# A minibinder against a Rhodobacterales DUF4174 domain-containing protein

The starting design is an 89-residue helical minibinder that rests mainly its third helix against the target, a DUF4174 domain-containing protein from Rhodobacterales.

Target: MIRRTALALIGFFTLTAGIGAAQGAETPSLDEPIRPAGDTTLDEFLWLKRPLLVFADNPSDPRYVQQMQLITERIDVLVDRDVVVITDTDPAARSPIRRAMRPRGFMLMQLAKDGSVIIRKASPWDVREITRSIDKQPLRQQEVRDRRDALREP

Starting design: NNEEHKQYVKDLIEVLKEIIEKYGKKSKVAKKKVEELLKMVENGDLDEKAVQFQASLVVSSVKDVSRDKETKNILRELMALVFAVLKTQ

The two are predicted to dock like this:
Amino acid sequence: MIRRTALALIGFFTLTAGIGAAQGAETPSLDEPIRPAGDTTLDEFLWLKRPLLVFADNPSDPRYVQQMQLITERIDVLVDRDVVVITDTDPAARSPIRRAMRPRGFMLMQLAKDGSVIIRKASPWDVREITRSIDKQPLRQQEVRDRRDALREP
Amino acid sequence: NNEEHKQYVKDLIEVLKEIIEKYGKKSKVAKKKVEELLKMVENGDLDEKAVQFQASLVVSSVKDVSRDKETKNILRELMALVFAVLKTQ
């Protein structure tokens, strides 16, 4: 009895959400690999994504420009690790993410899926160094093992 | 009600298992992760970090099998419910 009710509720909510998303606009920010901070909170990503936060005081900061070029050239390896790149170049907007992290000037931060900060740098970093830091995390190591096991017979 | 939340998580897990079953052997690892999460919920052994860790593995392994939008929405719903169950401990 309860299982049928739960299936109906899941189907109802999924259908409603799907109709709304299809008609109003897909929730494009959630699937876009690089997006501005906007009104999003870090809780949205908890245990789902690895936020890579790129802060600057303005979009013309040479460190920001350099960091975004490095990211864009290697975006595929970041996406493979469930990284979402969040940019914030407007301190005056006081985005929720900026208020939570309180950066000054250019700042690069990589978060783990559990919300902990594993990289905090005031200068641009190569994507290889970012992925190396992610790959040391136990959760990522298990993700890699699971993917490898899925390709092999028992 | 904690028992109702746990039952809803179990029902969602069963829906997820039905969805990934159509992928046959490609879904074997995802099915294992889903079943391990179900056992954690059923046993009431709700170490918050352990459950969240396992739920994250369910998400990643199922996404490797199926990328359709319905599956992604179900996975987000599952994570929200797991967090809700953990908050009522």

Binder Q52, S56, M79 and F83 gather around target W47, while binder F53 and L57 cover target L139. Salt bridges include binder K33, K63 and D64 with target D146, D82 and R147, respectively. All structures and outcomes here are computed, not measured in an assay.

## 1. V15K

Binder V15, in helix 1, has no stable contact with the target. Computed binding with lysine is essentially unaltered, so the baseline stays. The pose shifts, but lysine finds no lasting partner either, which may explain the tolerance.

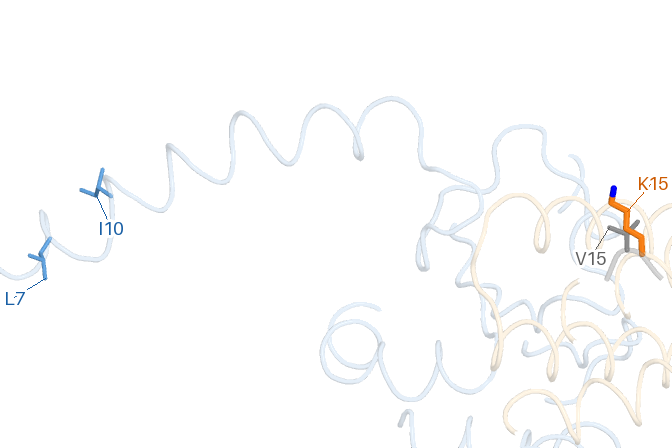
V15K near target L7 and I10, with the old side chain gray, the new one orange and target residues blue. In every panel, a dashed line is a polar contact in that particular model; a bond that most other predictions lack is treated as absent in the text.

## 2. F53M

Binder F53, in helix 3, lies against target P138 and L139. With methionine, modelled binding holds steady, and the swap is not kept. Methionine touches target W47 and L139 in a shifted pose, suggesting that another hydrophobic side chain can serve here.

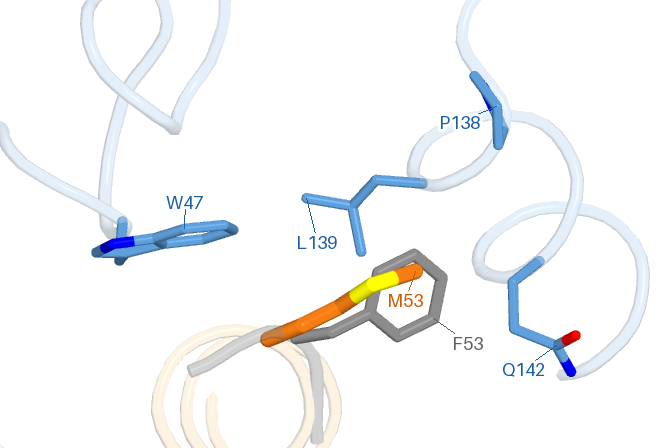
F53M with target W47, P138, L139 and Q142.

## 3. D11E

Binder D11, in helix 1, only grazes target I2. The prediction places glutamate level with the baseline, and D11 stays. The longer acid makes no persistent contact, so this position probably contributes little.

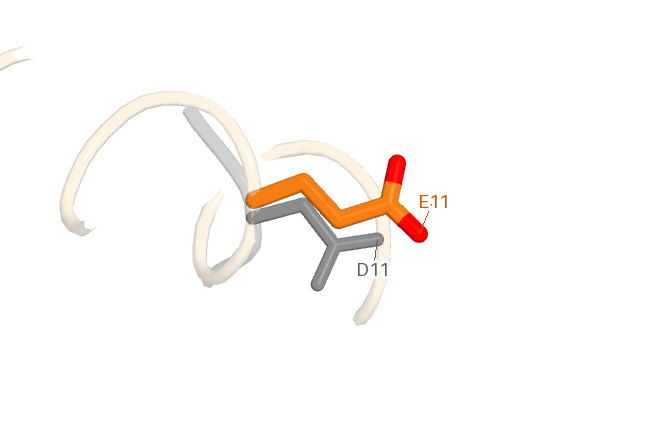
D11E, with the old binder laid onto the new pose and no target residue close enough to draw.

## 4. K63R

Binder K63, in helix 3, forms a salt bridge with target D82 close to the positive target K49. Computed binding is tighter with arginine, and this variant becomes the baseline. Arginine keeps the bridge, though it now sits near both target K49 and K113, and binder K25 gains contact with target P154. Its broader charged group may pair better with the acid.

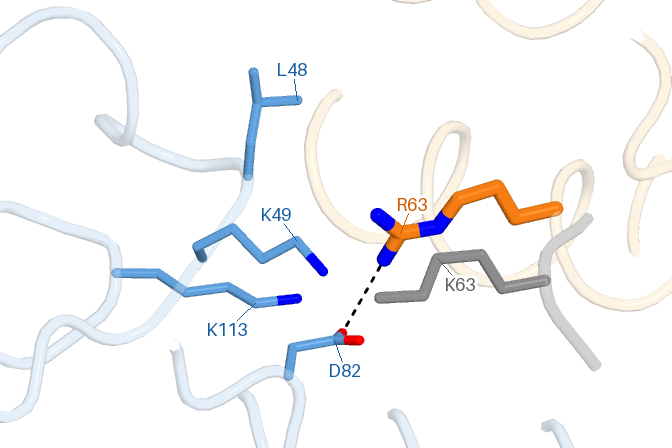
K63R with target L48, K49, D82 and K113.

## 5. Q7E

Binder Q7, in helix 1, has no regular target partner. With glutamate, predicted binding stays about the same, and the baseline stands. The pose moves, but the added charge engages nothing, consistent with a position outside the interface.

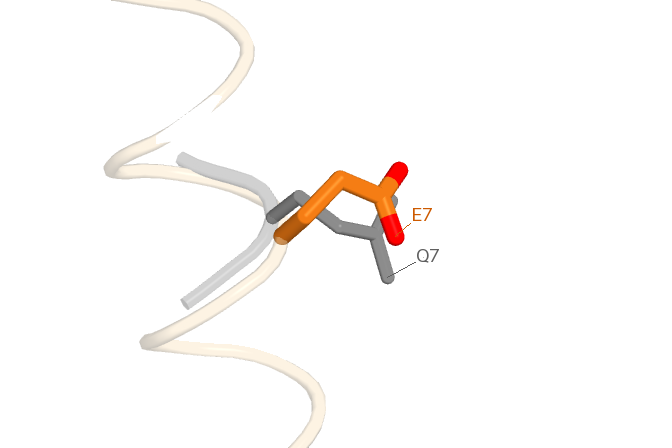
Q7E, with the old binder overlaid on the new pose and no target residue within drawing range.

## 6. F83W

In the baseline, binder F83 in helix 4 rests against target L46 and W47. The prediction puts tryptophan below the baseline, so F83 stays. The pose shifts and tryptophan holds neither contact, suggesting that the larger ring fits this patch poorly.

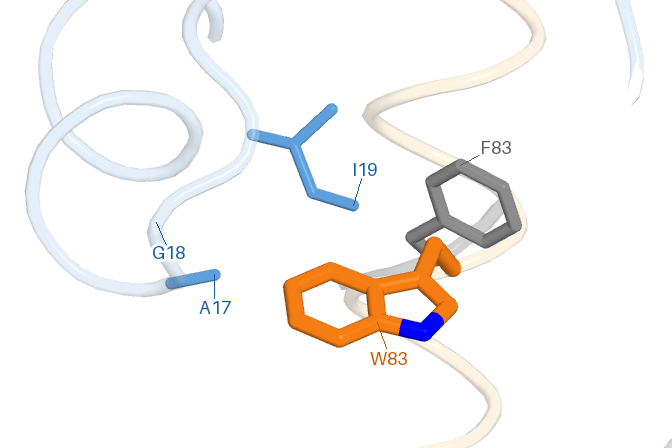
F83W with target A17, G18 and I19, the old binder laid onto the new pose.

## 7. K72D

Binder K72, in helix 4, forms a salt bridge with target D31. The charge reversal is computed to bind more tightly and is carried forward. Aspartate touches target L30 and sits near the like-charged D31. In the shifted pose, binder R63 trades target D82 for D31, binder R67 also bridges to D31, and binder R76 hydrogen-bonds to the backbone of target P28. This new network probably outweighs the lost pairings.

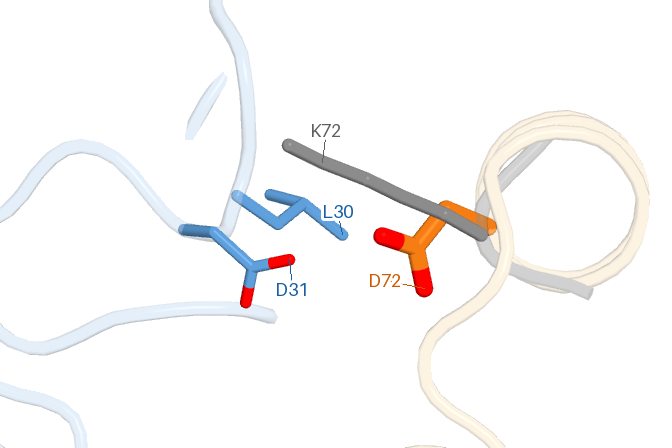
K72D with target L30 and D31, the old binder laid onto the new pose.

## 8. F53H, S56D and R67I

In helix 3, binder F53 contacts target P138, L139 and Q142, while binder S56 touches target W47 and L139 and hydrogen-bonds to the W47 backbone. Binder loop residue R67 pairs with target D31. With these swaps, modelled binding drops sharply, and none is kept. No reliable pose emerges, so the new contacts are unknown. Polar groups in a hydrophobic patch and a lost positive charge are plausible causes, but cannot be separated.

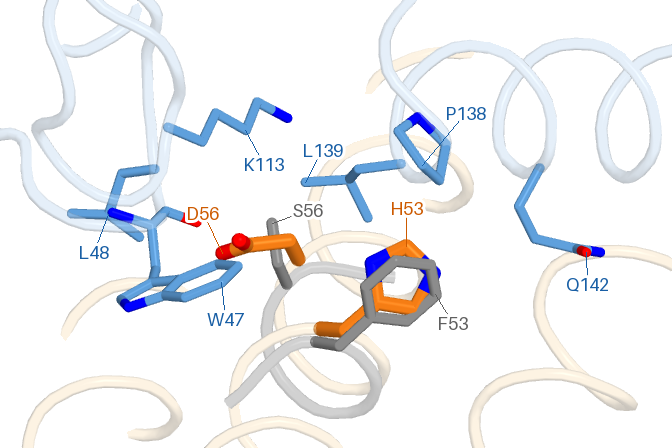
F53H and S56D laid onto the earlier design's pose, with target W47, L48, K113, P138, L139 and Q142.

## 9. V29Y, K33Y and M79I

In helix 2, binder V29 meets target D146, D149 and A150, and binder K33 bridges to D146. Binder M79, in helix 4, contacts target W47 and L48. The prediction places this variant far below the baseline, and it is dropped. Binder Y33 replaces the salt bridge with hydrogen bonds to target Q142 and D146, Y29 loses target A150, and I79 loses target L48. Binder S56 also loses its hydrogen bond. Any of these losses could contribute.

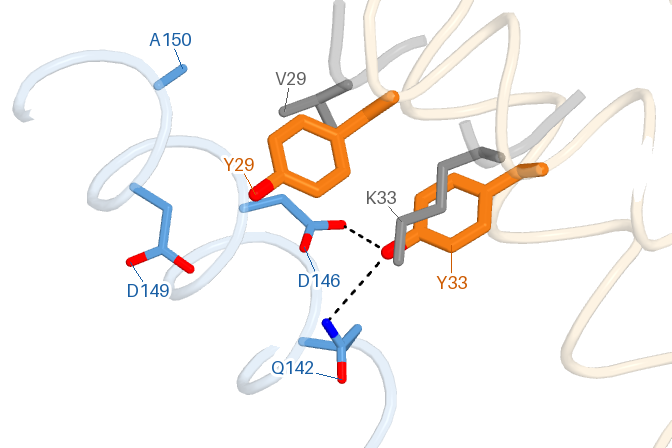
V29Y and K33Y with target Q142, D146, D149 and A150.

## 10. M40K, F53W and S56G

Binder M40, in helix 2, makes no lasting target contact. Binder F53 touches target P138, L139 and Q142, and binder S56 engages target W47 and L139. Modelled binding rises, and all three swaps enter the baseline. K40 stays clear of the target, W53 covers target P138 and L139, and G56 only brushes target W47. Glycine may make room for the larger ring, though no swap can be credited alone.

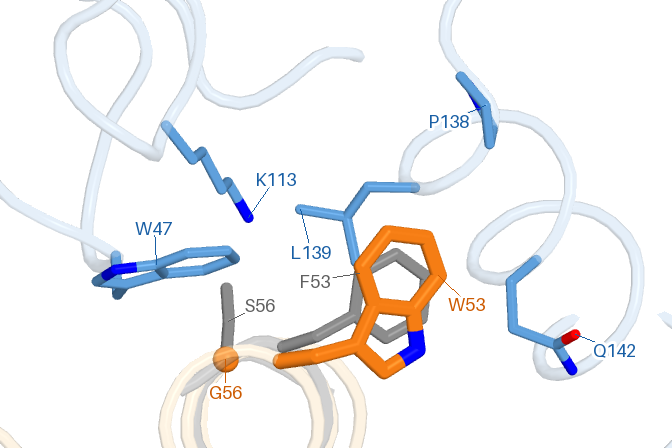
F53W and S56G with target W47, K113, P138, L139 and Q142.

## 11. V15E

Binder V15 still lacks a consistent target partner. Computed binding is weaker with glutamate, so valine stays. The pose shifts and glutamate makes no stable contact. Lysine is tolerated here on an earlier baseline, and the contacts do not explain the difference.

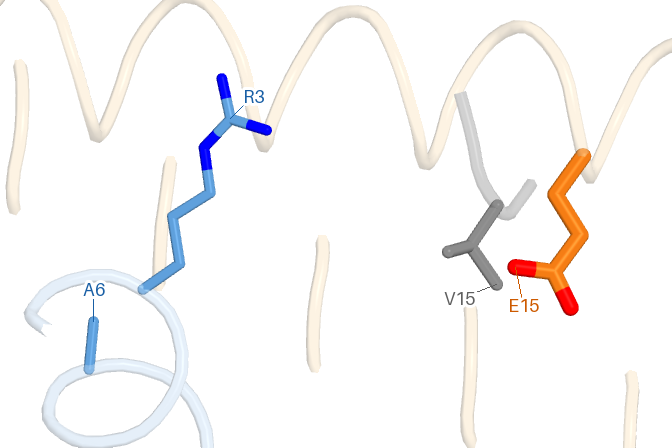
V15E near target R3 and A6.

## 12. D11A, V15M and L57F

Binder D11 and V15 have no firm target contacts, while binder L57, in helix 3, lies against target L139 and Q142. The prediction ranks this variant level with the baseline, which stands. Phenylalanine keeps leucine's partners, and the helix 1 swaps add none. As the pose shifts, binder W53 trades target P138 for W47 and binder R67 loses its salt bridge, so gains and losses may cancel.

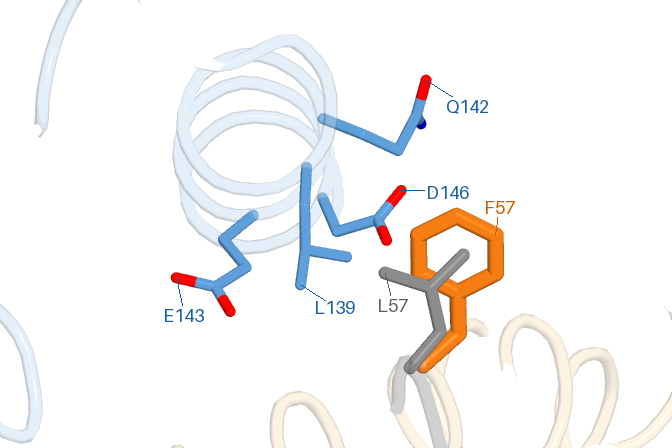
L57F with target L139, Q142, E143 and D146.

## 13. Y8N

Binder Y8, in helix 1, makes no sustained contact with the target. Computed binding with asparagine is about unchanged, and the swap is set aside. Asparagine also has no partner, suggesting that the ring is dispensable.

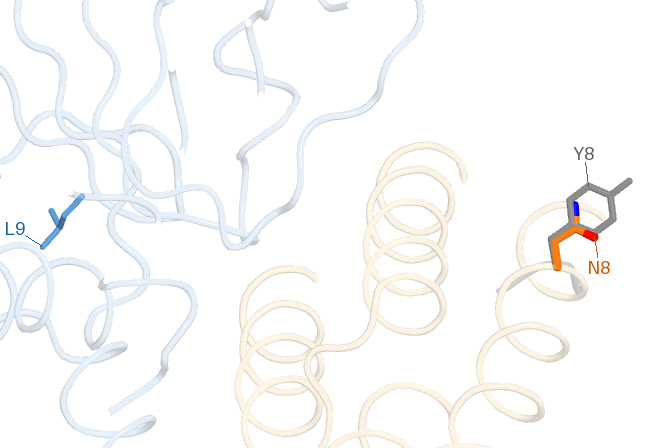
Y8N near target L9.

## 14. V59W

Binder V59, in helix 3, sits against target L48. With tryptophan, predicted binding falls steeply, and valine is retained. The ring reaches target L30 as well as L48, but the pose shifts and binder R63 loses its own contact with L30. The extra bulk probably crowds a closely fitted site.

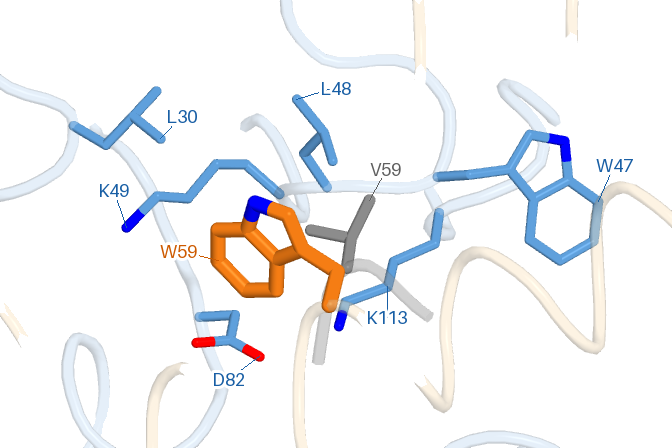
V59W with target L30, W47, L48, K49, D82 and K113.

## 15. Y8F

This swap removes the hydroxyl from binder Y8, which has no settled target contact. The prediction places it above the baseline, and it is kept. Phenylalanine has no steady partner either, but in the shifted pose binder D72 hydrogen-bonds to the backbone of target L30 and no longer sits close to target D31. The benefit therefore seems indirect.

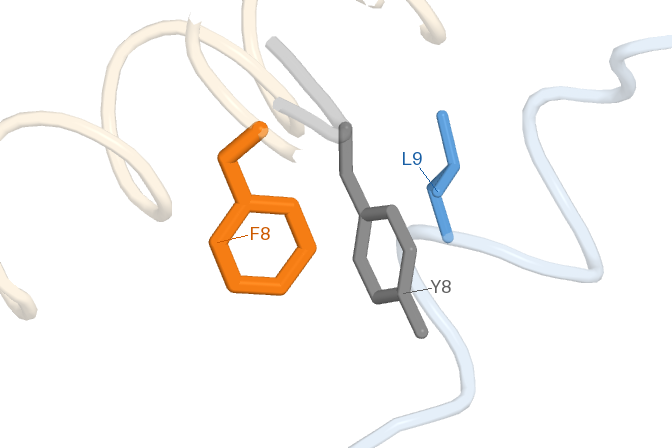
Y8F near target L9.

## The resulting design

The best design carries Y8F, M40K, F53W, S56G, K63R and K72D. Its predicted binding is far better than the start's, with a confidently modelled interface.

Final design: NNEEHKQFVKDLIEVLKEIIEKYGKKSKVAKKKVEELLKKVENGDLDEKAVQWQAGLVVSSVRDVSRDKETDNILRELMALVFAVLKTQ

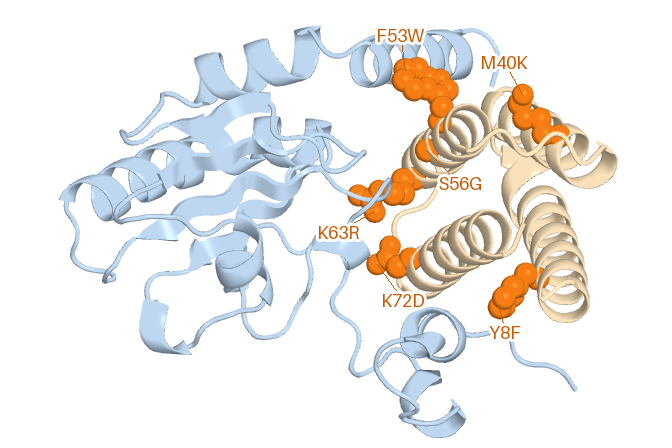
The whole final complex, with the target pale blue, the binder pale orange and side chains that differ from the start as orange spheres.

## What this target wants

The predictions favor a hydrophobic center built from binder helices 3 and 4. Binder V59, M79 and F83 cover the target's L46–L48 loop, with binder Q52 hydrogen-bonding to target W47. Binder positions 53 and 57 suit sizeable hydrophobic side chains against target L139, alongside a small, uncharged residue at binder position 56.

Around that center, they favor complementary charges: binder K33 with target D146, binder D64 with target R147, binder arginines 63 and 67 with target D31 (R63 also reaching target D82), and binder E14, E18 and E77 with target R4. Binder K69, D72 and R76 hydrogen-bond to the backbone of the target's T27–L30 stretch.

The predictions disfavor tryptophan at binder positions 59 and 83 and glutamate at 15, as well as the combinations F53H/S56D/R67I and V29Y/K33Y/M79I. Each swap is best judged across the whole interface, since giving up a salt bridge or changing a residue with no target contact can improve predicted binding.